# Side-chain changes in a minibinder against a YARHG domain-containing protein

The target is a YARHG domain-containing protein from Methylobacterium, and the sequence used may be just one domain of it.

Target sequence: MRAALYALILVAGPTGVMADDCAEAWYQRNLIYKQAGYCFSTPRAIRTFGNADCRYDAMDRVPLSRQEQATVADLQAFERAHACPR

Starting design: NIIVKILQTLLSIVETLVPIAEEIEKEVNSNPEASKEEKKAVTKTKEALRAARFALKLALRKQ

The predicted pose of the binder on its target:
């Protein structure tokens, strides 16, 4: 292996980690809430989705369809099973 | 298993489409002549493809 290959690995290495499945589950779950009009309270969600035109400031008041509720439950179960960061 | 091969093929296709949709969204959002409707449509398309990608990953884990 040439020294140039080691230098490239060190520069692009652990900081260039592929999208985390935890991060994607979090994104997909909160996207459902964003599209349903939830007003986010956490900095991460506000940075990711913003609060423009939001309508509901409590998650239990967000009107989700039966299918959306099932999807949120599956994503929450995934996040719990993998000890995903909150 | 034929179900696994079908899911793997679909995931391979969607994995190709996600970065294309992301690049299109980036170019449309930076275009001053793009309408609000056009910007919304490309964002919705990108989001649908990301959702499909993750759903396929989850389905493959259950196999």
């Amino acid at each position: 292996m040439r020294a140039a290959l080691y230098a490239l690995i060190l520069v692009a290495g652990p900081t260039g980690v592929m999208a985390d499945d935890c991060a994607e589950a979090w994104y997909q779950r909160n996207l459902i809430y964003k599209q349903a009009g939830y007003c986010f309270s956490t900095p991460r969600a506000i940075r990711t989705f913003g609060n423009a035109d939001c309508r509901y400031d409590a998650m239990d008041r967000v009107p989700l369809s039966r299918q959306e509720q099932a999807t949120v439950a599956d994503l929450q179960a995934f996040e719990r099973a993998h000890a995903c960061p909150r | 298993n034929i179900i696994v091969k079908i899911l793997q093929t679909l995931l391979s296709i969607v994995e190709t489409l996600v970065p294309i949709a992301e690049e299109i969204e980036k170019e449309v959002n930076s275009n001053p002549e793009a309408s609000k409707e056009e910007k919304k449509a490309v964002t919705k398309t990108k989001e649908a493809l990301r959702a499909a990608r993750f759903a396929l990953k989850l389905a493959l884990r259950k196999q």

The starting design is a helical minibinder of 63 residues with no well-defined position on the target. All structures and effects on binding here are computed rather than measured, so they may be mistaken. Each design changes the parent sequence, meaning the best binder so far, and is compared with it.

## Design 1

E15T, T45I, E47H and L58Q together are predicted to be helpful. The binder now docks through its second helix. Its His47 hydrogen-bonds to target Tyr27 and rests against that ring and target Leu31, while its Gln58 lies against target Phe78. Binder Thr15 and Ile45 make no lasting contact. Removing a carboxylate near an acidic target surface may help, but no change is isolated. This becomes the parent sequence.

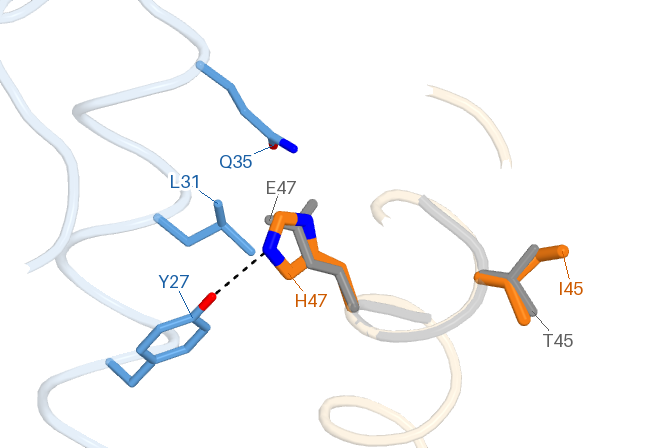
E47H and T45I near target Tyr27, Leu31 and Gln35, with the old binder overlaid on the new pose, old side chains gray, new ones orange and target residues blue. Dashes in these pictures mark polar contacts in a single prediction; only those that persist from model to model count as bonds in the text.

## Design 2

Reverting two positions with I45T and Q58L is predicted to destabilize the complex. Binder residue 45 makes no steady contact in either form, and leucine at 58 meets target Phe78 as glutamine does, so the contacts leave the loss unexplained. Ile45 and Gln58 stay.

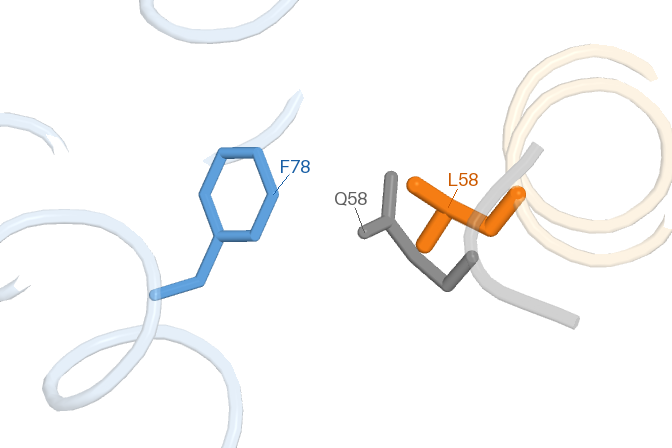
Q58L beside target Phe78.

## Design 3

A51Y, on the second helix, is predicted to stabilize the complex greatly. Alanine only grazes target Gln28, whereas tyrosine lies against both Gln28 and Thr71 of the target. The ring probably fills space that a methyl group cannot reach. This single change is carried forward.

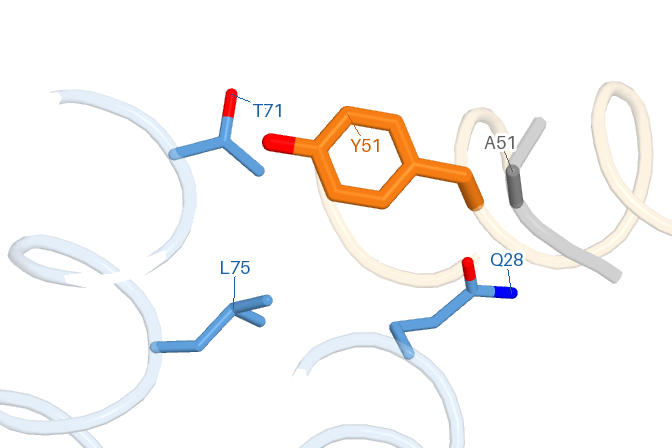
A51Y with target Gln28, Thr71 and Leu75.

## Design 4

R50Q is predicted to be very harmful. Binder Arg50 forms a salt bridge with target Glu24 and lies along that residue and target Tyr27. Glutamine, shorter and neutral, merely brushes these two and target Gln28. Both the charge and the reach of arginine seem to matter, and it is retained.

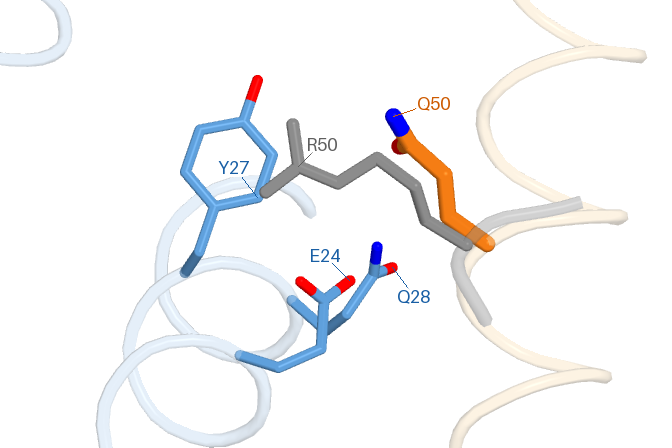
R50Q with target Glu24, Tyr27 and Gln28.

## Design 5

Combining H47D, R50Y, Y51A and Q58L is predicted to destabilize the complex severely, and the binder can no longer be placed reliably. The changes remove the charge that pairs with target Glu24, the histidine that meets target Tyr27 and the ring that covers target Gln28. Any of these losses could contribute. The parent sequence stands.

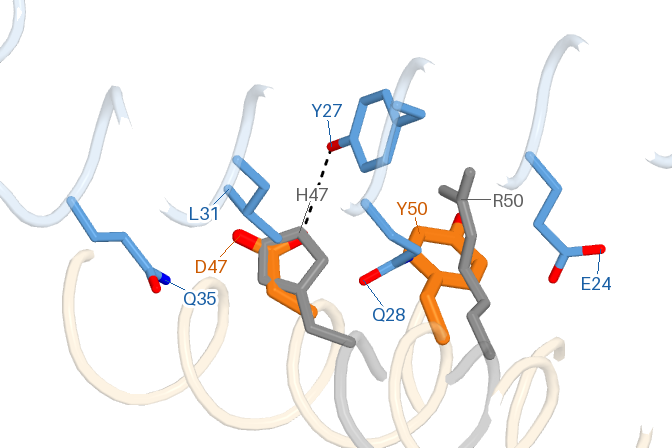
H47D and R50Y near target Glu24, Tyr27, Gln28 and Leu31.

## Design 6

T43N with A55L is predicted to be helpful. Both sit on the second helix, where Asn43 gains a glancing contact with target Tyr27 and Leu55, like the alanine before it, has no steady partner.

The binder also shifts. Its His47 now leans on target Glu24 and hydrogen-bonds there instead of to target Tyr27, leaving target Leu31 behind. Binder Arg50 comes off target Tyr27, and binder Glu22 approaches target Asp20, a potentially repulsive pairing. The benefit may come from the new seating as a whole. Both changes are kept.

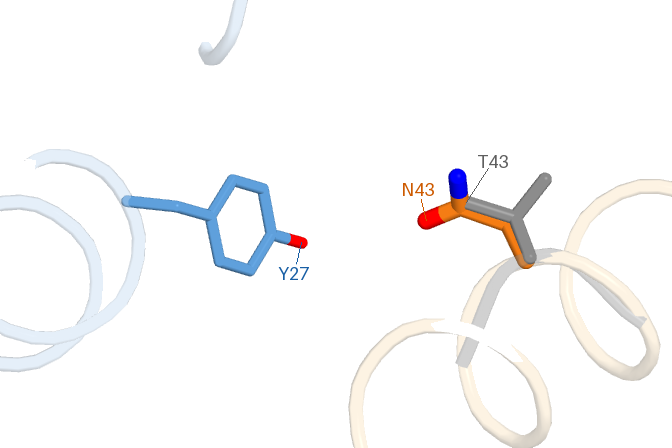
T43N beside target Tyr27, with the old binder overlaid on the new pose.

## Design 7

T15V, K57R and A59K are predicted to be very harmful as a set. Binder Lys57 forms a salt bridge with target Asp21, which arginine here hardly reaches. Binder positions 15 and 59 have no steady contacts before or after. The pose slips back toward its earlier arrangement, with binder His47 returning its hydrogen bond from target Glu24 to Tyr27. The lost bridge and the shift may account for the result, but which change drives them is unclear. None is kept.

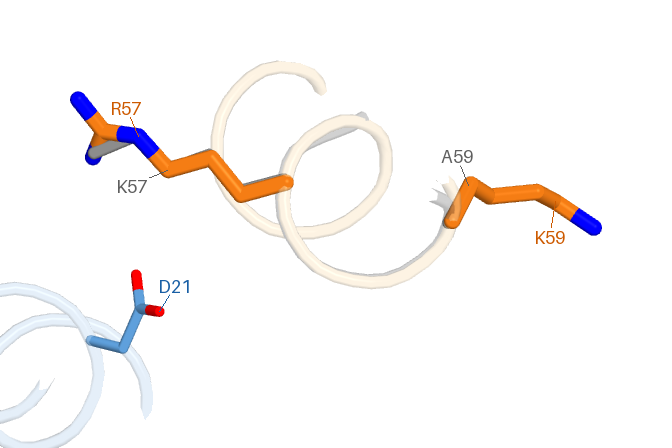
K57R and A59K with target Asp21, the old binder overlaid on the new pose.

## Design 8

With R50I and R53E, the complex is predicted to be strongly destabilized, and no clear docking remains. In the parent sequence, Arg50 forms salt bridges with target Asp20 and Glu24 and hydrogen-bonds to the Asp20 backbone, while binder Arg53 also pairs with Asp20. Isoleucine can make none of these polar interactions, and glutamate probably repels the acidic patch. Both arginines stay.

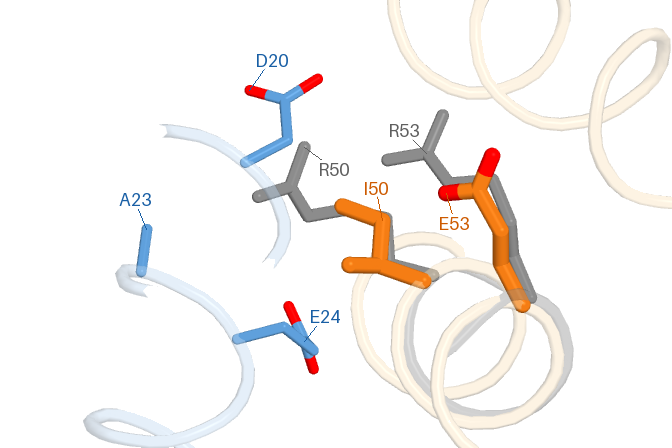
R50I and R53E overlaid on the parent's pose, near target Asp20, Ala23 and Glu24.

## Design 9

Q8K and E33D are predicted to be harmless, with no real gain either. Binder position 8 is on the first helix and 33 is in the loop, and neither engages the target in either form. A hydrogen bond appears between binder Arg61 and target His82 without evident benefit. The parent sequence is unchanged.

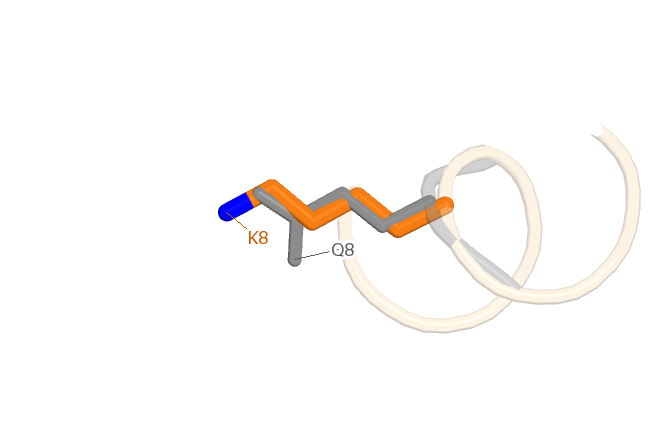
Q8K, with no target residue near enough to draw.

## Design 10

H47N plus R50D is predicted to be very harmful, leaving the binder without a settled position. Binder His47 and Arg50 both engage target Glu24 in the parent sequence. Aspartate would put a negative charge opposite that carboxylate, and asparagine lacks the ring that rests on target Tyr27. The pair is dropped.

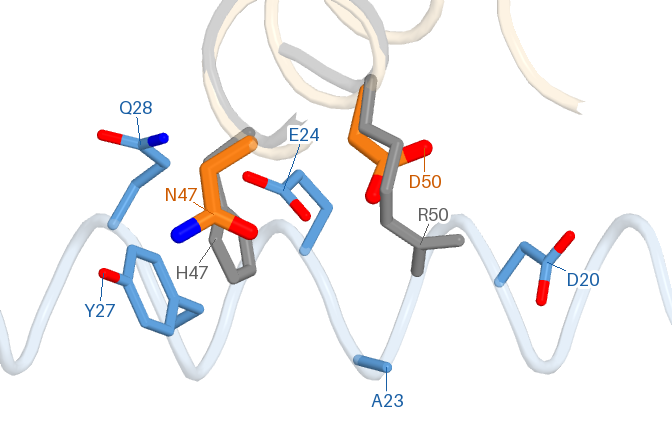
H47N and R50D overlaid on the parent's pose, near target Asp20, Glu24 and Tyr27.

## Design 11

Q8E, Y51T, F54Y and K57R are predicted to destabilize the complex greatly, and its geometry becomes uncertain. In the parent sequence, Phe54 nestles among target Asp21, Ala25, Leu75 and Phe78, a largely nonpolar site where an added hydroxyl may fit poorly. Threonine at binder position 51 also gives up the ring against target Gln28. These effects cannot be separated from the other two changes, and all are discarded.

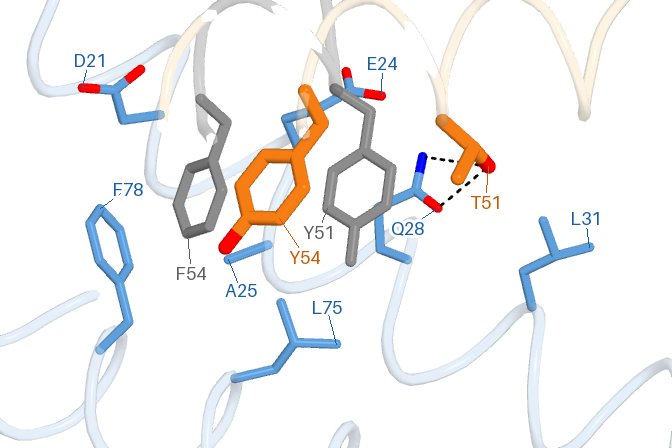
F54Y and Y51T near target Asp21, Ala25, Gln28, Leu75 and Phe78.

## Design 12

P19E, N31D and K57R together are predicted to stabilize the complex. This time binder Arg57 keeps the salt bridge to target Asp21 and adds contact with target Val17. Binder Glu19, on the first helix, and Asp31, in the loop, have no steady partners. Binder Arg53 replaces Arg50 in lying against target Asp20, and binder Glu22 is no longer close to that like charge.

Given Design 7, the value of Arg57 seems to depend on the accompanying changes, so it cannot take the credit alone. All three enter the parent sequence.

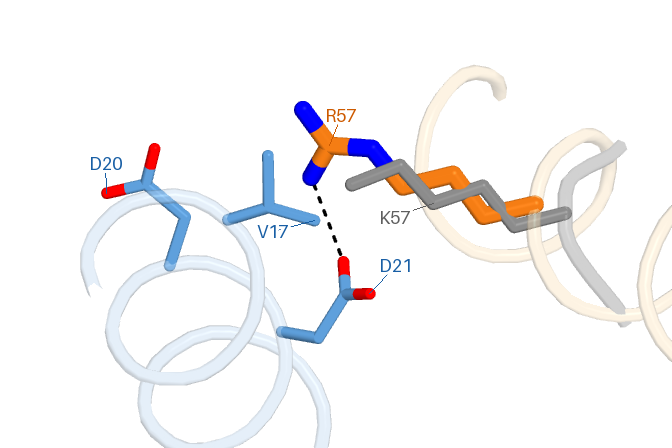
K57R with target Val17, Asp20 and Asp21.

## Design 13

Q8E, R50Y, Y51A and Q58L are predicted to be very harmful, with no dependable binding mode. Binder position 8 is outside the interface, but the changes at 50 and 51 remove the bridge to target Glu24 and the ring on target Gln28. Designs 3 and 4 make these the likeliest causes. Nothing is carried forward.

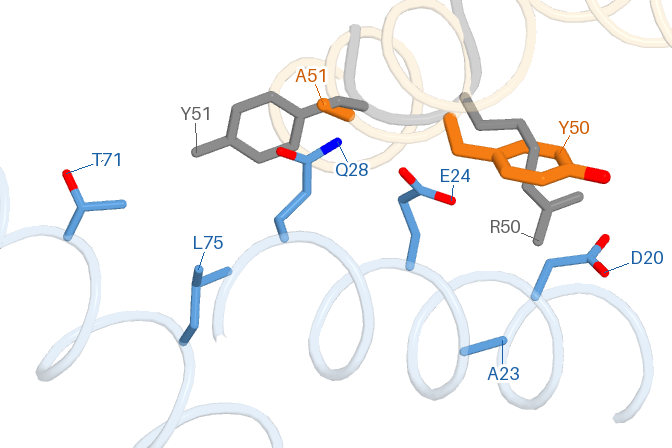
R50Y and Y51A overlaid on the parent's pose, near target Asp20, Glu24, Gln28 and Thr71.

## Design 14

For D31N, N43T, H47E and R50Y, the prediction is a large destabilization and an unresolved pose. In the parent sequence, Asn43 now hydrogen-bonds to target Tyr27, while His47 and Arg50 hold target Glu24. All three binder residues are replaced, and glutamate at 47 would probably repel Glu24. The parent sequence is retained.

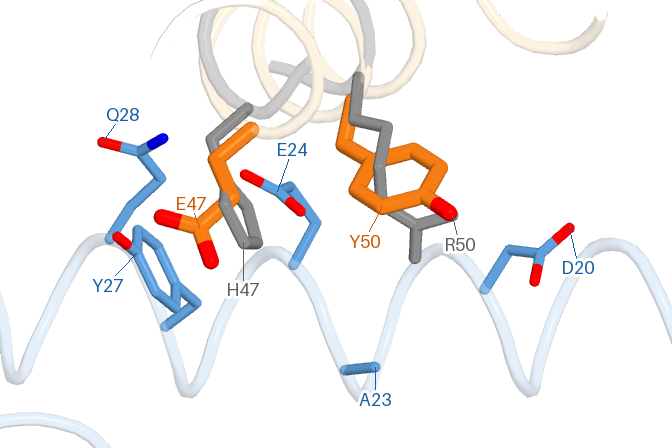
H47E and R50Y overlaid on the parent's pose, near target Asp20, Glu24 and Tyr27.

## Design 15

N43F and Q58I are predicted to be very harmful, and the binder loses its defined placement. These positions lie at opposite ends of the binding face. Phenylalanine cannot reproduce the hydrogen bond to target Tyr27, and branched isoleucine may fit target Phe78 less well than glutamine. Either could be responsible, and neither is adopted.

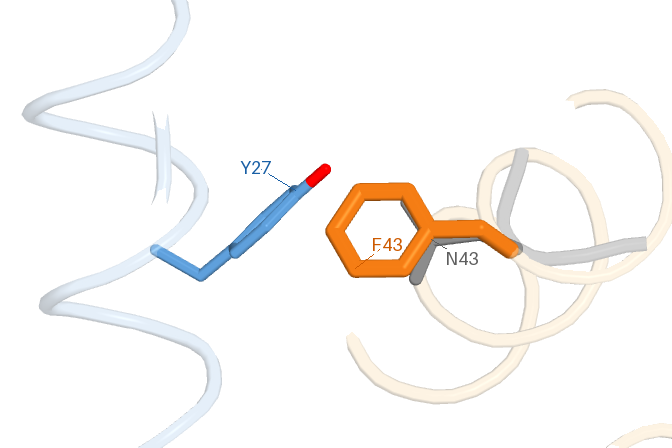
N43F overlaid on the parent's pose, beside target Tyr27.

## Design 16

H47Y with R50D is predicted to destabilize the complex sharply, and no convincing pose emerges. Aspartate again replaces the arginine facing target Asp20 and Glu24, where repulsion is likely. Tyrosine keeps a ring at binder position 47 but may be too long to reproduce the hydrogen bond to Glu24. Both changes are set aside.

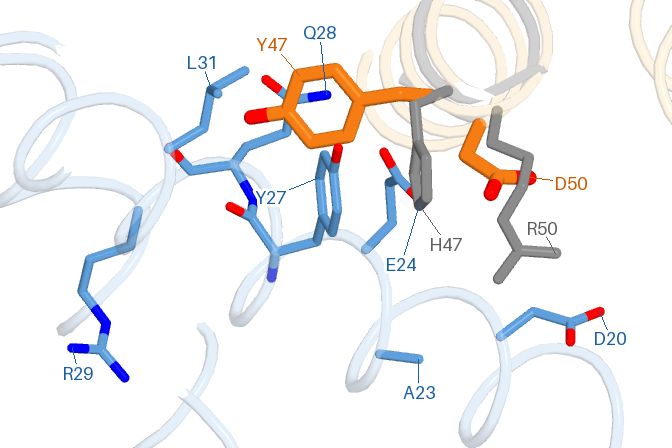
H47Y and R50D overlaid on the parent's pose, near target Asp20, Glu24, Tyr27 and Gln28.

## Design 17

Together, H47F, R53Q and R57A are predicted to be very harmful, leaving the docking uncertain. They remove the hydrogen bond to target Glu24 and the salt bridges to target Asp20 and Asp21, respectively. Binder Arg50 is still present, which suggests it cannot hold the acidic patch by itself. The parent sequence stays.

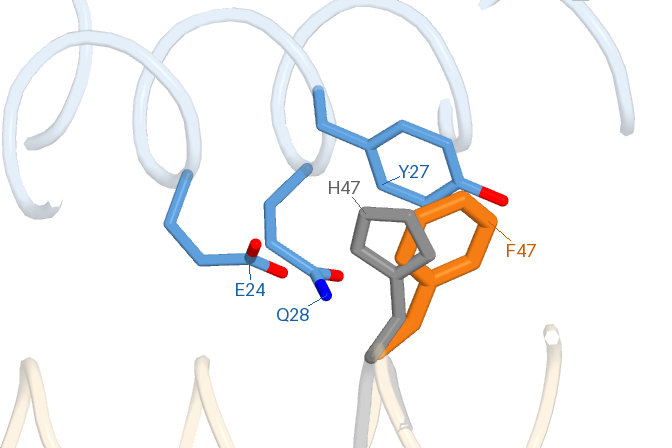
H47F overlaid on the parent's pose, near target Glu24, Tyr27 and Gln28.

## Design 18

Y51N, R57N and Q58V are predicted to destabilize the complex heavily, and the binder finds no clear seat. Each shortens a side chain that reaches the target, at Gln28, Asp21 and Phe78 respectively, and R57N also removes a charge. Lost packing and the lost salt bridge may both contribute. The changes are not kept.

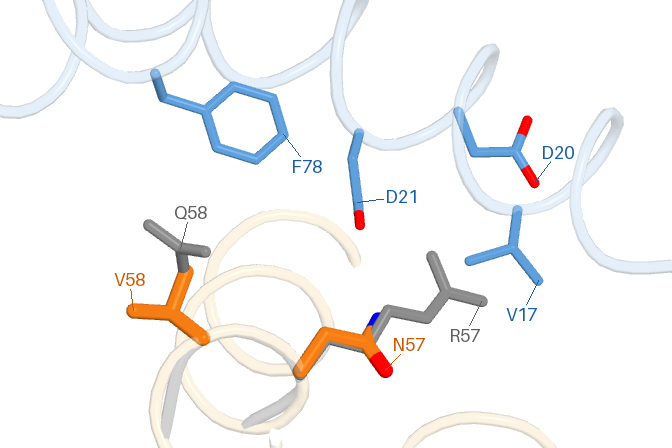
R57N and Q58V overlaid on the parent's pose, near target Val17, Asp20, Asp21 and Phe78.

## The final design and what the target favors

Design 12 is the best overall. It carries E15T, P19E, N31D, T43N, T45I, E47H, A51Y, A55L, K57R and L58Q, and is predicted to form a well-defined complex, far more stable than that of the starting design.

Final sequence: NIIVKILQTLLSIVTTLVEIAEEIEKEVNSDPEASKEEKKAVNKIKHALRYARFLLRQALRKQ

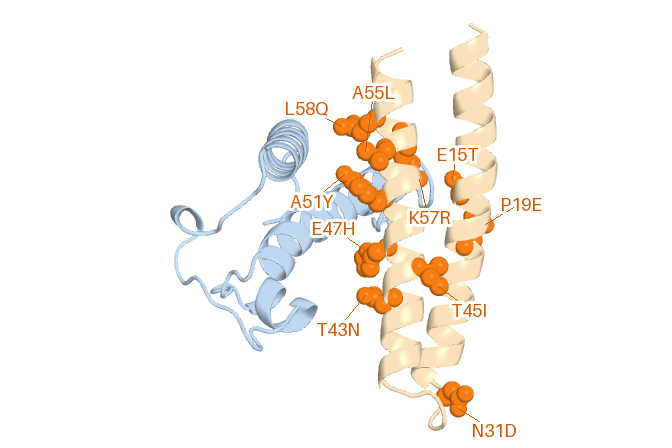
The final complex, with the target pale blue, the binder pale orange and side chains that differ from the start as orange spheres.

The predictions favor a binder that presents one face of its second helix, with long, positively charged side chains opposite the target's acidic patch. Binder Arg50 pairs with target Glu24, binder Arg53 with target Asp20, and arginine or lysine at 57 with target Asp21. Beside these, they favor aromatic bulk, with binder Tyr51 against target Gln28 and binder Phe54 among target Ala25, Leu75 and Phe78. Polar side chains complete the face: binder Asn43 and His47 hydrogen-bond to target Tyr27 and Glu24, and binder Gln58 rests on target Phe78. Only Arg50 and Tyr51 are supported by single changes, and the other preferences are inferred from contacts and combinations.

The predictions argue against replacing binder Arg50, placing acids at 47, 50 or 53, or shrinking Tyr51. More tentatively, they disfavor a hydroxyl on the ring at 54 and hydrophobic replacements at 43 and 58.